# Editing a minibinder against a bacterial conjugal transfer protein

The target is a bacterial conjugal transfer protein.

Target sequence: MPVHLPPDLNQTRAVCIEAASARYQVPAALIRAVIRQENGCGKRGATNKNGTTDLGCMQINSSHLPWLRGYGITATLVQNDDCLNIQLGAYLLRRSLDAGPDFWRGVGGYNSGTYSAKKEAVNKHYRMQVWDHLVNIWQGR

Starting binder sequence: MELTPFEKVVKKVKKALAKNPKIKRAEIILILWFLRSTADNDDVSEEKKAKIAKMILKKVKKQ

This is the structural model for those sequences.
């Protein structure tokens, strides 16, 4: 078992998670579970098959960079500013929850995008992993 | 209609929350949200749902 704290228990990130939870009406525990699942704080993810990358704590996809640049938000900032990253991730998670056919398929949609029957298997894989993180969080782990 | 084992435990959790003045409103909201999300998770067996609810009940009573 790793001896390091889970990435969501960092003091600065914990404050940012509560703020993002309040702003976007996403349960803080769900944000924490997604951060654990993505495990990307301070990192640039591997290049996806479509040439995009995923950035920072909540693995914000680089396809969002064009519109973020309109607000002066750079890729480096998204990768390394945990609070900005968590705000952006909570916003995107809120949209995914609203777009899904139900709550849990909305959670899976954070990973796999717009739900369709063809995406059920990949959606299920992601939402079950997030569920496992939620259980761990409630167990104090 | 008969309550499932999960639903029976959820009723106990709600009673325990009402009795415990030390549990803050924000925590009550998160507990109820988590129980609802568990109920709505069709990937989780009824047996495991009941185990999760029992875990929550223990935490609420211990606090």
């Amino acid at each position: 078992m790793p001896v390091h704290l889970p990435p969501d228990l960092n003091q600065t990130r914990a404050v940012c998670i509560e703020a993002a939870s309040a702003r976007y009406q996403v349960p803080a525990a769900l944000i924490r579970a997604v951060i654990r699942q993505e495990n990307g704080c301070g990192k640039r993810g591997a290049t996806n098959k479509n040439g995009t990358t995923d950035l920072g704590c909540m693995q914000i996809n680089s396809s969002h960079l064009p519109w973020l640049r309109g607000y002066g938000i750079t890729a480096t900032l998204v990768q390394n500013d945990d609070c900005l990253n968590i705000q952006l991730g909570a916003y995107l998670l809120r949209r995914s929850l609203d777009a899904g056919p139900d709550f849990w398929r909305g959670v899976g949609g954070y990973n796999s995008g717009t739900y369709s029957a063809k995406k059920e298997a990949v959606n299920k894989h992601y939402r079950m992993q997030v569920w496992d993180h939620l259980v761990n969080i409630w167990q104090g782990r | 209609m008969e309550l499932t084992p999960f639903e029976k435990v959820v009723k106990k959790v709600k009673k325990a929350l009402a009795k415990n003045p030390k549990i803050k409103r924000a925590e009550i909201i998160l507990i109820l949200w988590f129980l609802r999300s568990t109920a709505d998770n069709d990937d989780v067996s009824e047996e495991k749902k009941a185990k999760i609810a029992k875990m929550i009940l223990k935490k609420v009573k211990k606090q």

Every structure and binding outcome described here is a computational prediction, not a measurement.

## 1. F34D/D40N/D43E/I52M

F34D/D40N/D43E/I52M is predicted to be strongly deleterious, so the starting design remains the parent, the design on which edits are made. In the parent, binder Phe34 lies against target Trp131, Leu134, Val135 and Trp138, and binder Ile52 touches target Val135. Binder Asp43 forms salt bridges with target Lys124 and Arg127, while binder Asp40 only grazes target Trp104. The mutant cannot be placed reliably on the target. A charge in the hydrophobic site of Phe34 is a likely cause, though the four edits are not separated.

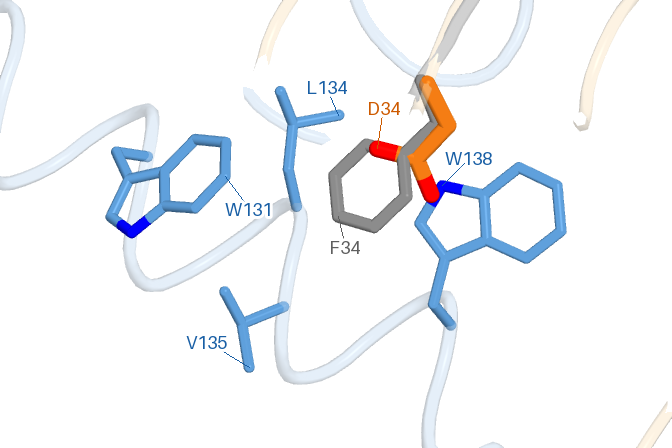
F34D, overlaid on the parent's pose near target Trp131, Leu134, Val135 and Trp138, with the old side chain gray, the new one orange and target residues blue. Only one of the repeated predictions is pictured each time, with dashes for its possible hydrogen bonds; the description keeps to bonds found in a majority of the models.

## 2. F34W/T38D

The prediction for F34W/T38D is also strongly deleterious. Binder Phe34 and Thr38, both on helix 2, contact target Trp131 in the parent, and the mutant has no dependable binding mode. The larger ring may crowd the site, or aspartate may pay too much to shed water beside an aromatic surface.

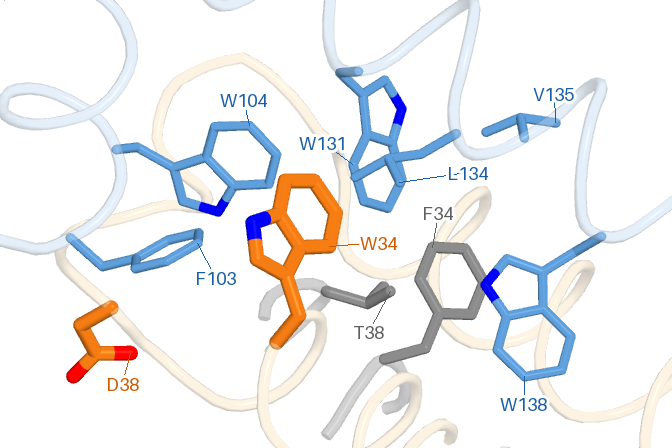
F34W/T38D, overlaid on the parent's pose, with target Trp104, Trp131, Leu134 and Trp138 among the residues shown.

## 3. E27F

E27F is predicted to be beneficial, and this mutant becomes the parent. Binder Glu27, on helix 2, has no consistent partner, whereas phenylalanine reaches target Trp138. Binder Ser37 also gains contact with target Phe103. Covering more of the tryptophan with a nonpolar ring plausibly explains the gain.

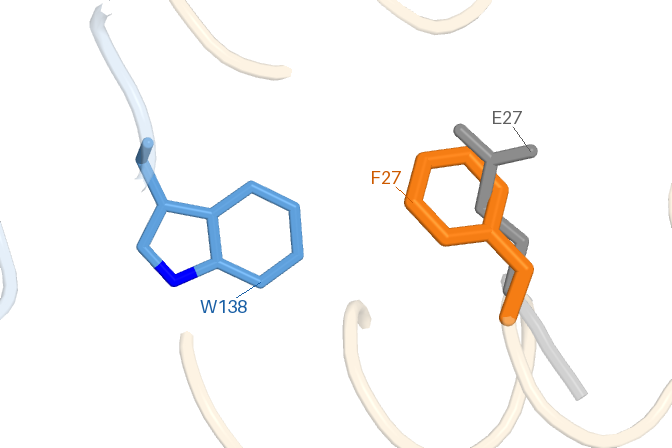
E27F beside target Trp138.

## 4. F27K/L30V/F34L/M55F

Together, F27K/L30V/F34L/M55F are predicted to be highly deleterious and are discarded. All four original binder residues, three on helix 2 and Met55 on helix 3, rest against target Trp138. The mutant yields no trustworthy complex. Reshaping so much of the tryptophan's surroundings, while adding a charge, probably spoils the fit, but no single edit can be blamed.

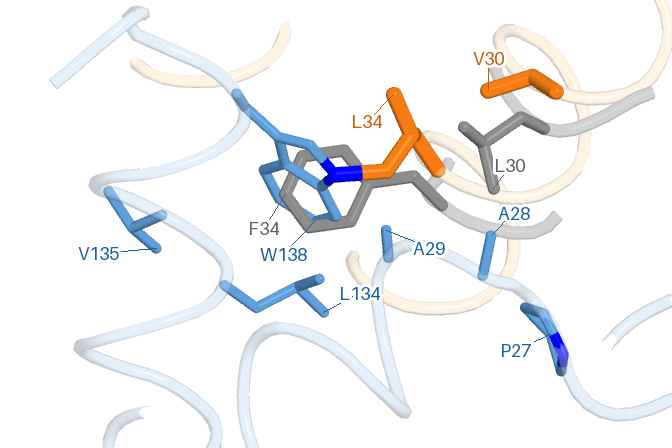
F34L and L30V with target Pro27, Ala28, Ala29, Leu134, Val135 and Trp138.

## 5. K59Q

A deleterious effect is predicted for K59Q, so lysine stays. Binder Lys59, on helix 3, hydrogen-bonds to the backbone of target Trp138 and also packs against that residue. Glutamine keeps the hydrogen bond but loses the packing, which suggests that lysine's long aliphatic stem contributes.

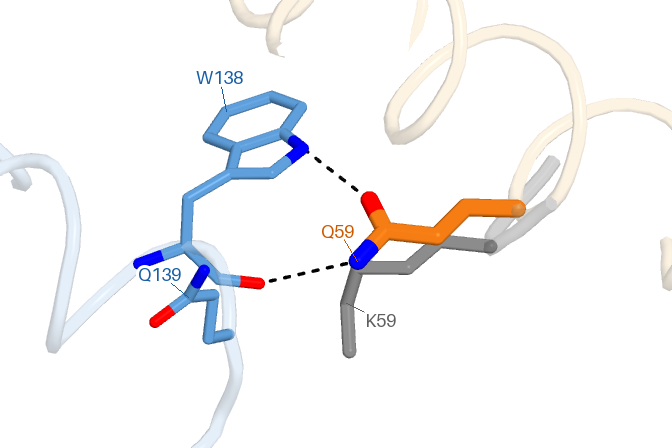
K59Q near target Trp138 and Gln139.

## 6. S37A/D42E

S37A/D42E is predicted to be strongly beneficial, and both edits carry forward. In the binder's loop, Asp42 has no steady contact in the parent. The longer Glu42 forms salt bridges with target Arg105 and Arg127, although it also approaches the like-charged target Glu120. Binder Ala37 keeps the backbone hydrogen bond to target Trp104 but loses serine's packing against target Phe103 and Trp104. The gain could come from the longer reach at 42, from removing a hydroxyl beside aromatic rings, or from both.

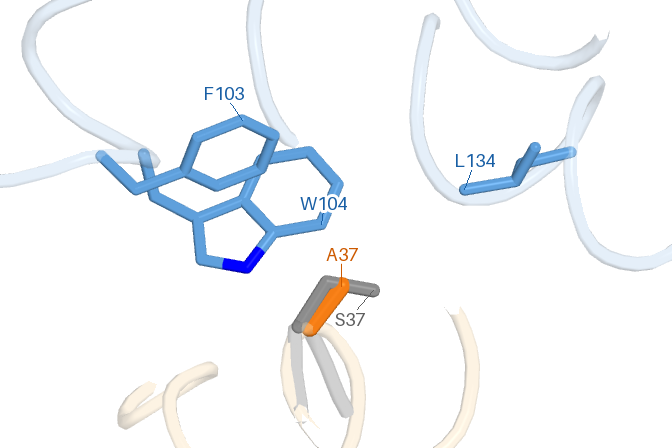
S37A with target Phe103, Trp104 and Leu134.

## 7. I29K

I29K is predicted to be neutral and is not adopted. Neither isoleucine nor lysine at this helix 2 position makes a lasting contact with the target, consistent with the lack of effect.

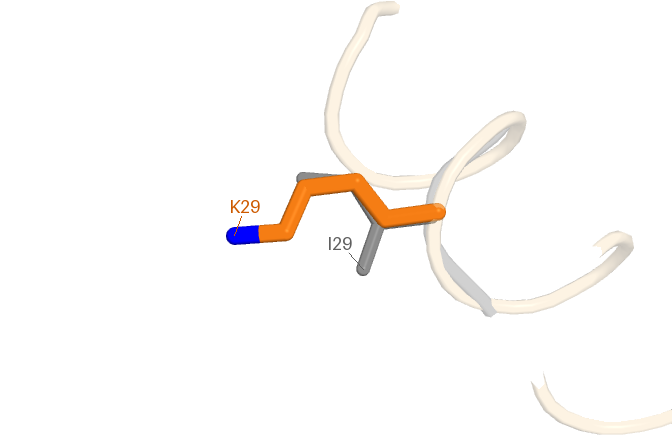
I29K, with no target residue near enough to be drawn.

## 8. L30E/F34A/V44T/I52R

The L30E/F34A/V44T/I52R combination is predicted to be severely deleterious. Binder Ala34 still touches target Trp138 but no longer reaches target Trp131 or Leu134. Binder Thr44 loses valine's contact with Trp131, while binder Arg52 lies against Trp131 and target Val135.

Binder Glu30 only brushes target Trp138, and binder Phe27, Ile31 and Ile56 all lose that residue, though binder Trp33 gains it. The hydrophobic center appears to loosen broadly, and each edit's share is unknown.

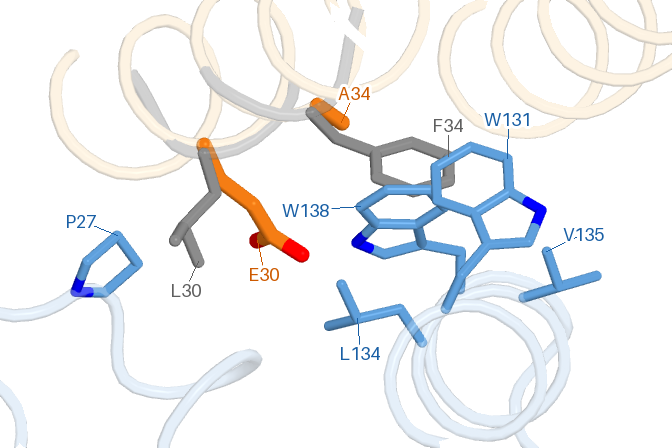
F34A and L30E with target Pro27, Trp131, Leu134, Val135 and Trp138.

## 9. I31M/A37L

For I31M/A37L, the predicted effect is strongly deleterious. Binder Leu37 keeps the backbone hydrogen bond and adds packing against target Phe103 and Trp104. However, binder Met31 hardly reaches target Trp138, binder Phe27 and Leu30 lose it, and binder Trp33 loses target Phe103. Bulk at 37 may lever helix 2 out of place, although methionine could also be responsible.

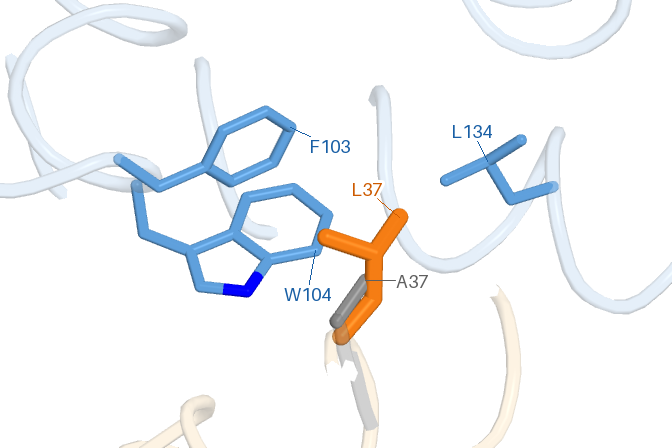
A37L with target Phe103, Trp104 and Leu134.

## 10. T38W

On its own, T38W is predicted to be highly deleterious. Binder Thr38 sits against target Trp131, and with tryptophan in its place no convincing complex emerges. The space between helix 2 and the target probably cannot hold so large a ring.

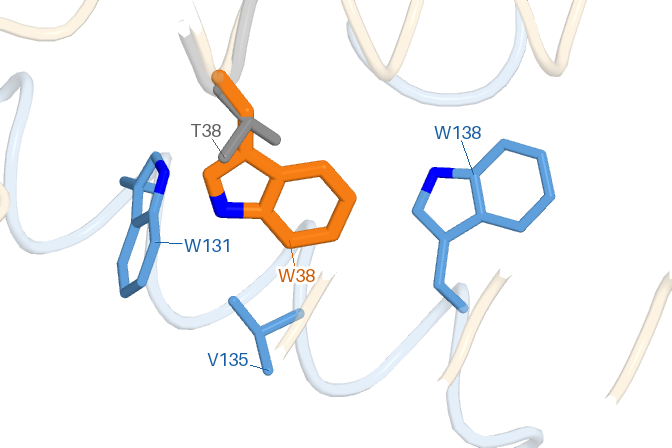
T38W near target Trp131, Val135 and Trp138.

## 11. E42Q

E42Q is predicted to be neutral, and the parent keeps glutamate. Binder Gln42 trades the salt bridges with target Arg105 and Arg127 for a hydrogen bond to Arg105, and no longer puts a negative charge near target Glu120. These effects may cancel. A polar side chain of this length seems sufficient, even without a charge.

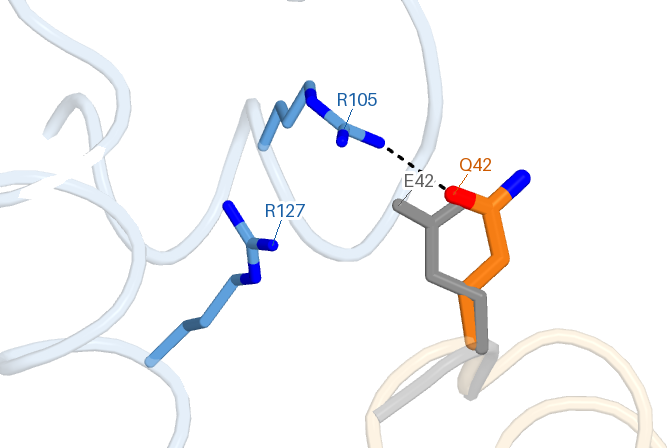
E42Q with target Arg105 and Arg127.

## 12. D43Y

The loop edit D43Y is predicted to be deleterious. Binder Tyr43 retains aspartate's packing against target Lys124 and Met128 but cannot form its salt bridges with target Lys124 and Arg127. The cost may come from fitting a bulky ring into this charged patch, and need not reflect the lost charge alone.

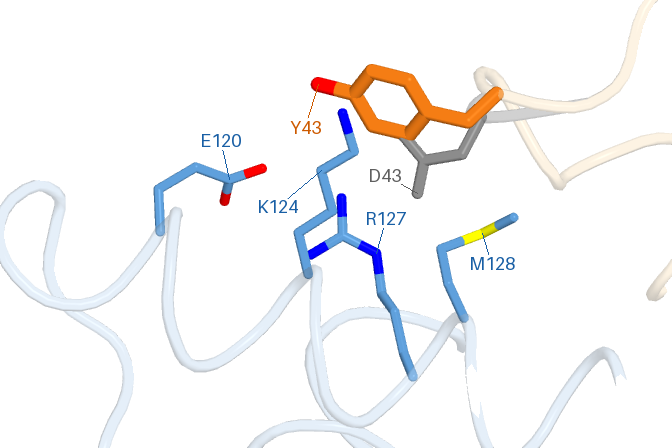
D43Y among target Glu120, Lys124, Arg127 and Met128.

## 13. F34Y

A neutral outcome is predicted for F34Y, so phenylalanine stays. Binder Tyr34 keeps target Leu134 and Trp138, exchanges target Trp131 for target Ala29, and hydrogen-bonds to the Leu134 backbone. The new bond brings no net gain, suggesting that the shared six-membered ring is what matters.

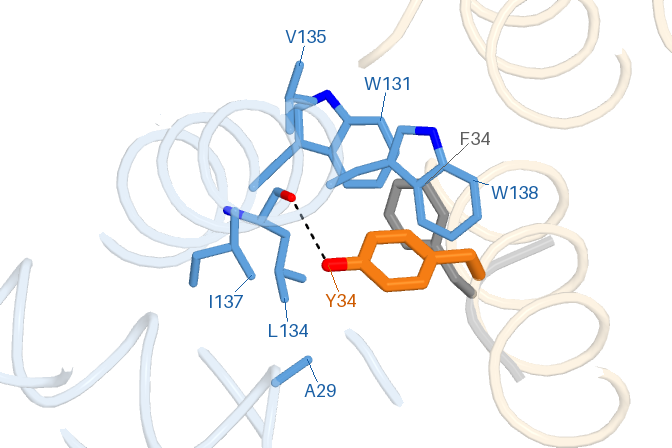
F34Y with target Ala29, Trp131, Leu134, Val135, Ile137 and Trp138.

## 14. D40R/D43E/I52L/I56V

D40R/D43E/I52L/I56V is predicted to be deleterious. Binder Arg40 gains contact with target Phe103, and binder Glu43 preserves aspartate's salt bridges but comes close to target Glu120. On helix 3, binder Leu52 and Val56 still meet target Trp131 and Trp138, respectively. Repulsion at 43 may contribute, but the contacts give no clear explanation.

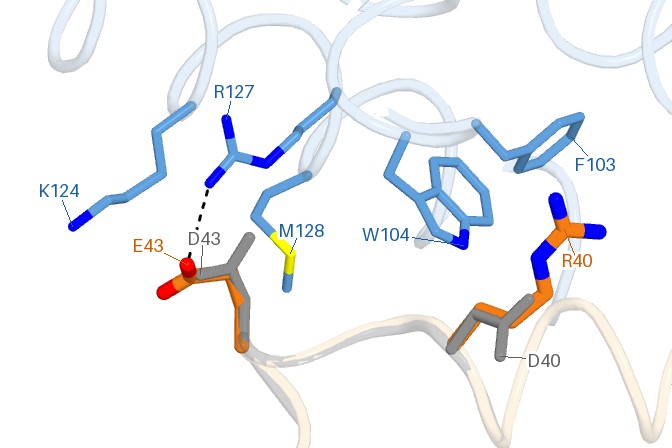
D43E and D40R with target Phe103, Trp104, Lys124, Arg127 and Met128.

## 15. I31L/E42L

The pair I31L/E42L is predicted to be severely deleterious. In the parent, binder Ile31 touches target Trp138 and binder Glu42 pairs with target Arg105 and Arg127, whereas the mutant's placement is uncertain. Leucine at 42 offers the arginines no polar partner, which may be the problem, though the altered branching at 31 cannot be excluded.

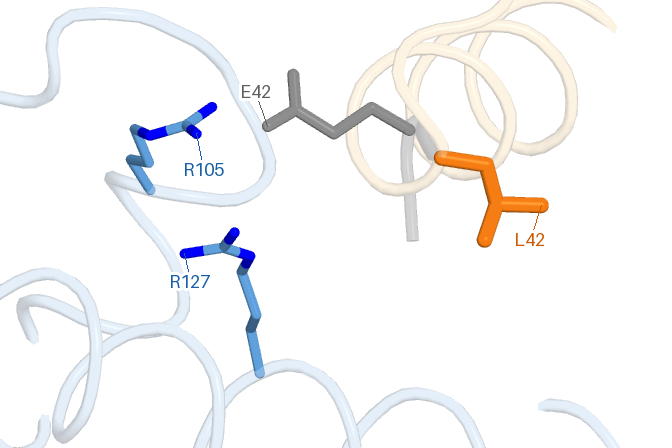
E42L beside target Arg105 and Arg127.

## 16. I31F/F34L

I31F/F34L is predicted to be deleterious. Despite its size, binder Phe31 fails to hold isoleucine's contact with target Trp138. Binder Leu34 keeps target Leu134 and Trp138 but loses target Trp131. Binder Phe27 and Leu30 also leave Trp138, and binder Lys59 loses its hydrogen bond while gaining contact with target Gln139. Both edits are hydrophobic, so shape appears to matter here too.

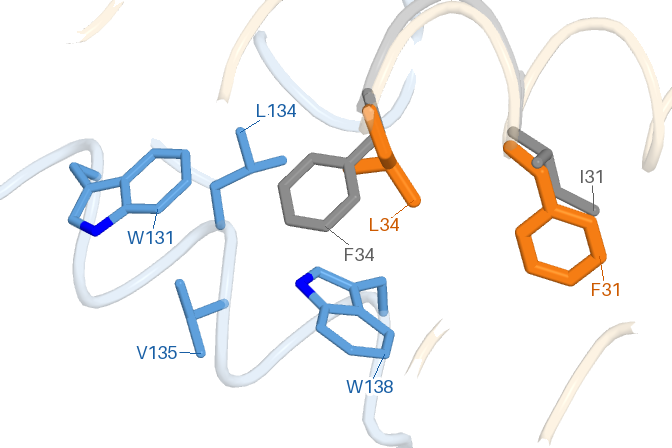
F34L and I31F with target Trp131, Leu134, Val135 and Trp138.

## 17. I31V/D43S

The prediction for I31V/D43S is neutral, and the parent is unchanged. Binder Val31, beta-branched like isoleucine, still contacts target Trp138. Binder Ser43 touches only target Met128, giving up the salt bridges with target Lys124 and Arg127. Unless valine compensates, those bridges are dispensable, which points to bulk as the likelier problem with D43Y.

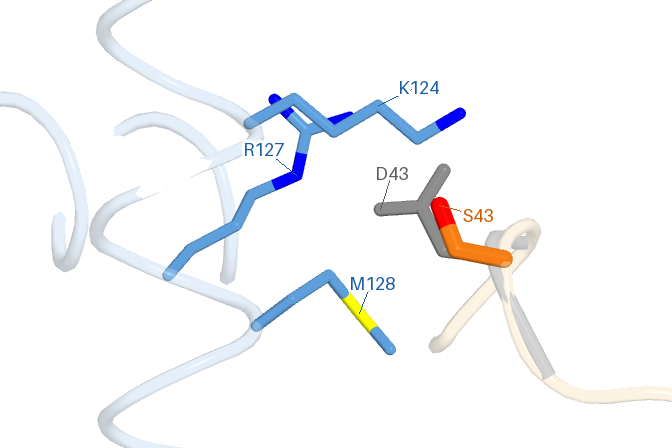
D43S with target Lys124, Arg127 and Met128.

## 18. A26K/I29K/L30E/W33A

A26K/I29K/L30E/W33A is predicted to be beneficial, and all four helix 2 edits enter the parent. Binder Lys26 forms a salt bridge with target Glu18 and a hydrogen bond with target Ser21, where alanine has no stable contact. Binder Lys29 just skims target Gln25.

Binder Glu30 keeps leucine's contact with target Trp138, adds target Pro27 and Ala28, and hydrogen-bonds to the backbone of target Ala28 and Ala29. Those residues begin a helix, where free amide groups suit a carboxylate. Binder Ala33 retains target Pro27 but gives up target Leu30, Phe103 and Leu134. Elsewhere, binder Phe34 gains target Val135, and binder Ala37 gains target Phe103.

Removing the tryptophan may let Glu30 approach the target backbone. The same glutamate makes no such bonds in mutant 8, which retains binder Trp33, but that mutant differs in other ways and no edit is isolated.

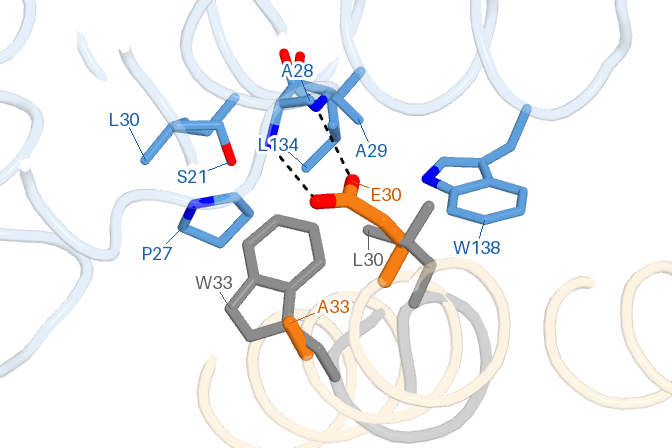
L30E and W33A with target Ser21, Pro27, Ala28, Ala29, Leu30, Leu134 and Trp138.

## 19. E30K/A37K/V44M/M55I

E30K/A37K/V44M/M55I is predicted to be strongly deleterious and is not kept. No reliable docked arrangement is found. Lysine at binder position 30 cannot accept hydrogen bonds from target Ala28 and Ala29, and at 37 it brings bulk and charge toward target Phe103 and Trp104. Either could be disruptive, as could replacing binder Val44 and Met55, which touch target Trp131 and Trp138, respectively.

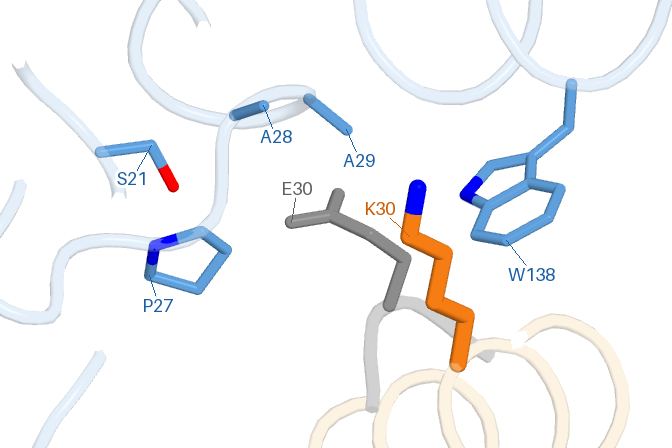
E30K with target Ser21, Pro27, Ala28, Ala29 and Trp138.

## The resulting design

The best design overall is mutant 18, which carries A26K/E27F/I29K/L30E/W33A/S37A/D42E relative to the start. Together these edits are predicted to be strongly beneficial, and the interface is modelled with confidence.

Final binder sequence: MELTPFEKVVKKVKKALAKNPKIKRKFIKEILAFLRATADNEDVSEEKKAKIAKMILKKVKKQ

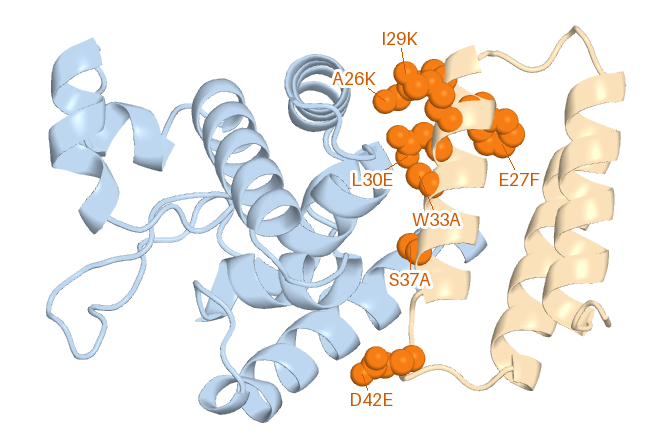
The whole final complex, with the target pale blue, the binder pale orange and side chains that differ from the start as orange spheres.

## What this target wants from a binder

The predictions favor a closely fitted hydrophobic surface around target Trp138 and Trp131. Binder Phe34 spans both, and tyrosine serves about as well. Binder Phe27, Ile31, Met55 and Ile56 surround Trp138, with valine apparently tolerated at 31, and lysine is preferred to glutamine at 59. Binder Thr38, Val44 and Ile52 cover Trp131, while a small Ala37 and the loop's Asn41 meet target Trp104.

At the edges, the predictions favor polar partners. Binder position 42 takes glutamate or glutamine facing target Arg105, and 43 takes a small polar residue such as aspartate or serine. At the other end, binder Lys26 reaches target Glu18 and binder Glu30 meets the backbone of target Ala28 and Ala29. These two are supported only as a set with binder Lys29 and Ala33.

The clearest things to avoid are tryptophan at binder position 38 and tyrosine at 43, each predicted to be deleterious alone. The predictions also disfavor designs with aspartate, alanine, leucine or tryptophan at 34, leucine, methionine or phenylalanine at 31, large residues at 37, aspartate at 38, leucine at 42, or lysine at 27 or 30. Those warnings are less certain, because each comes from mutants with several edits.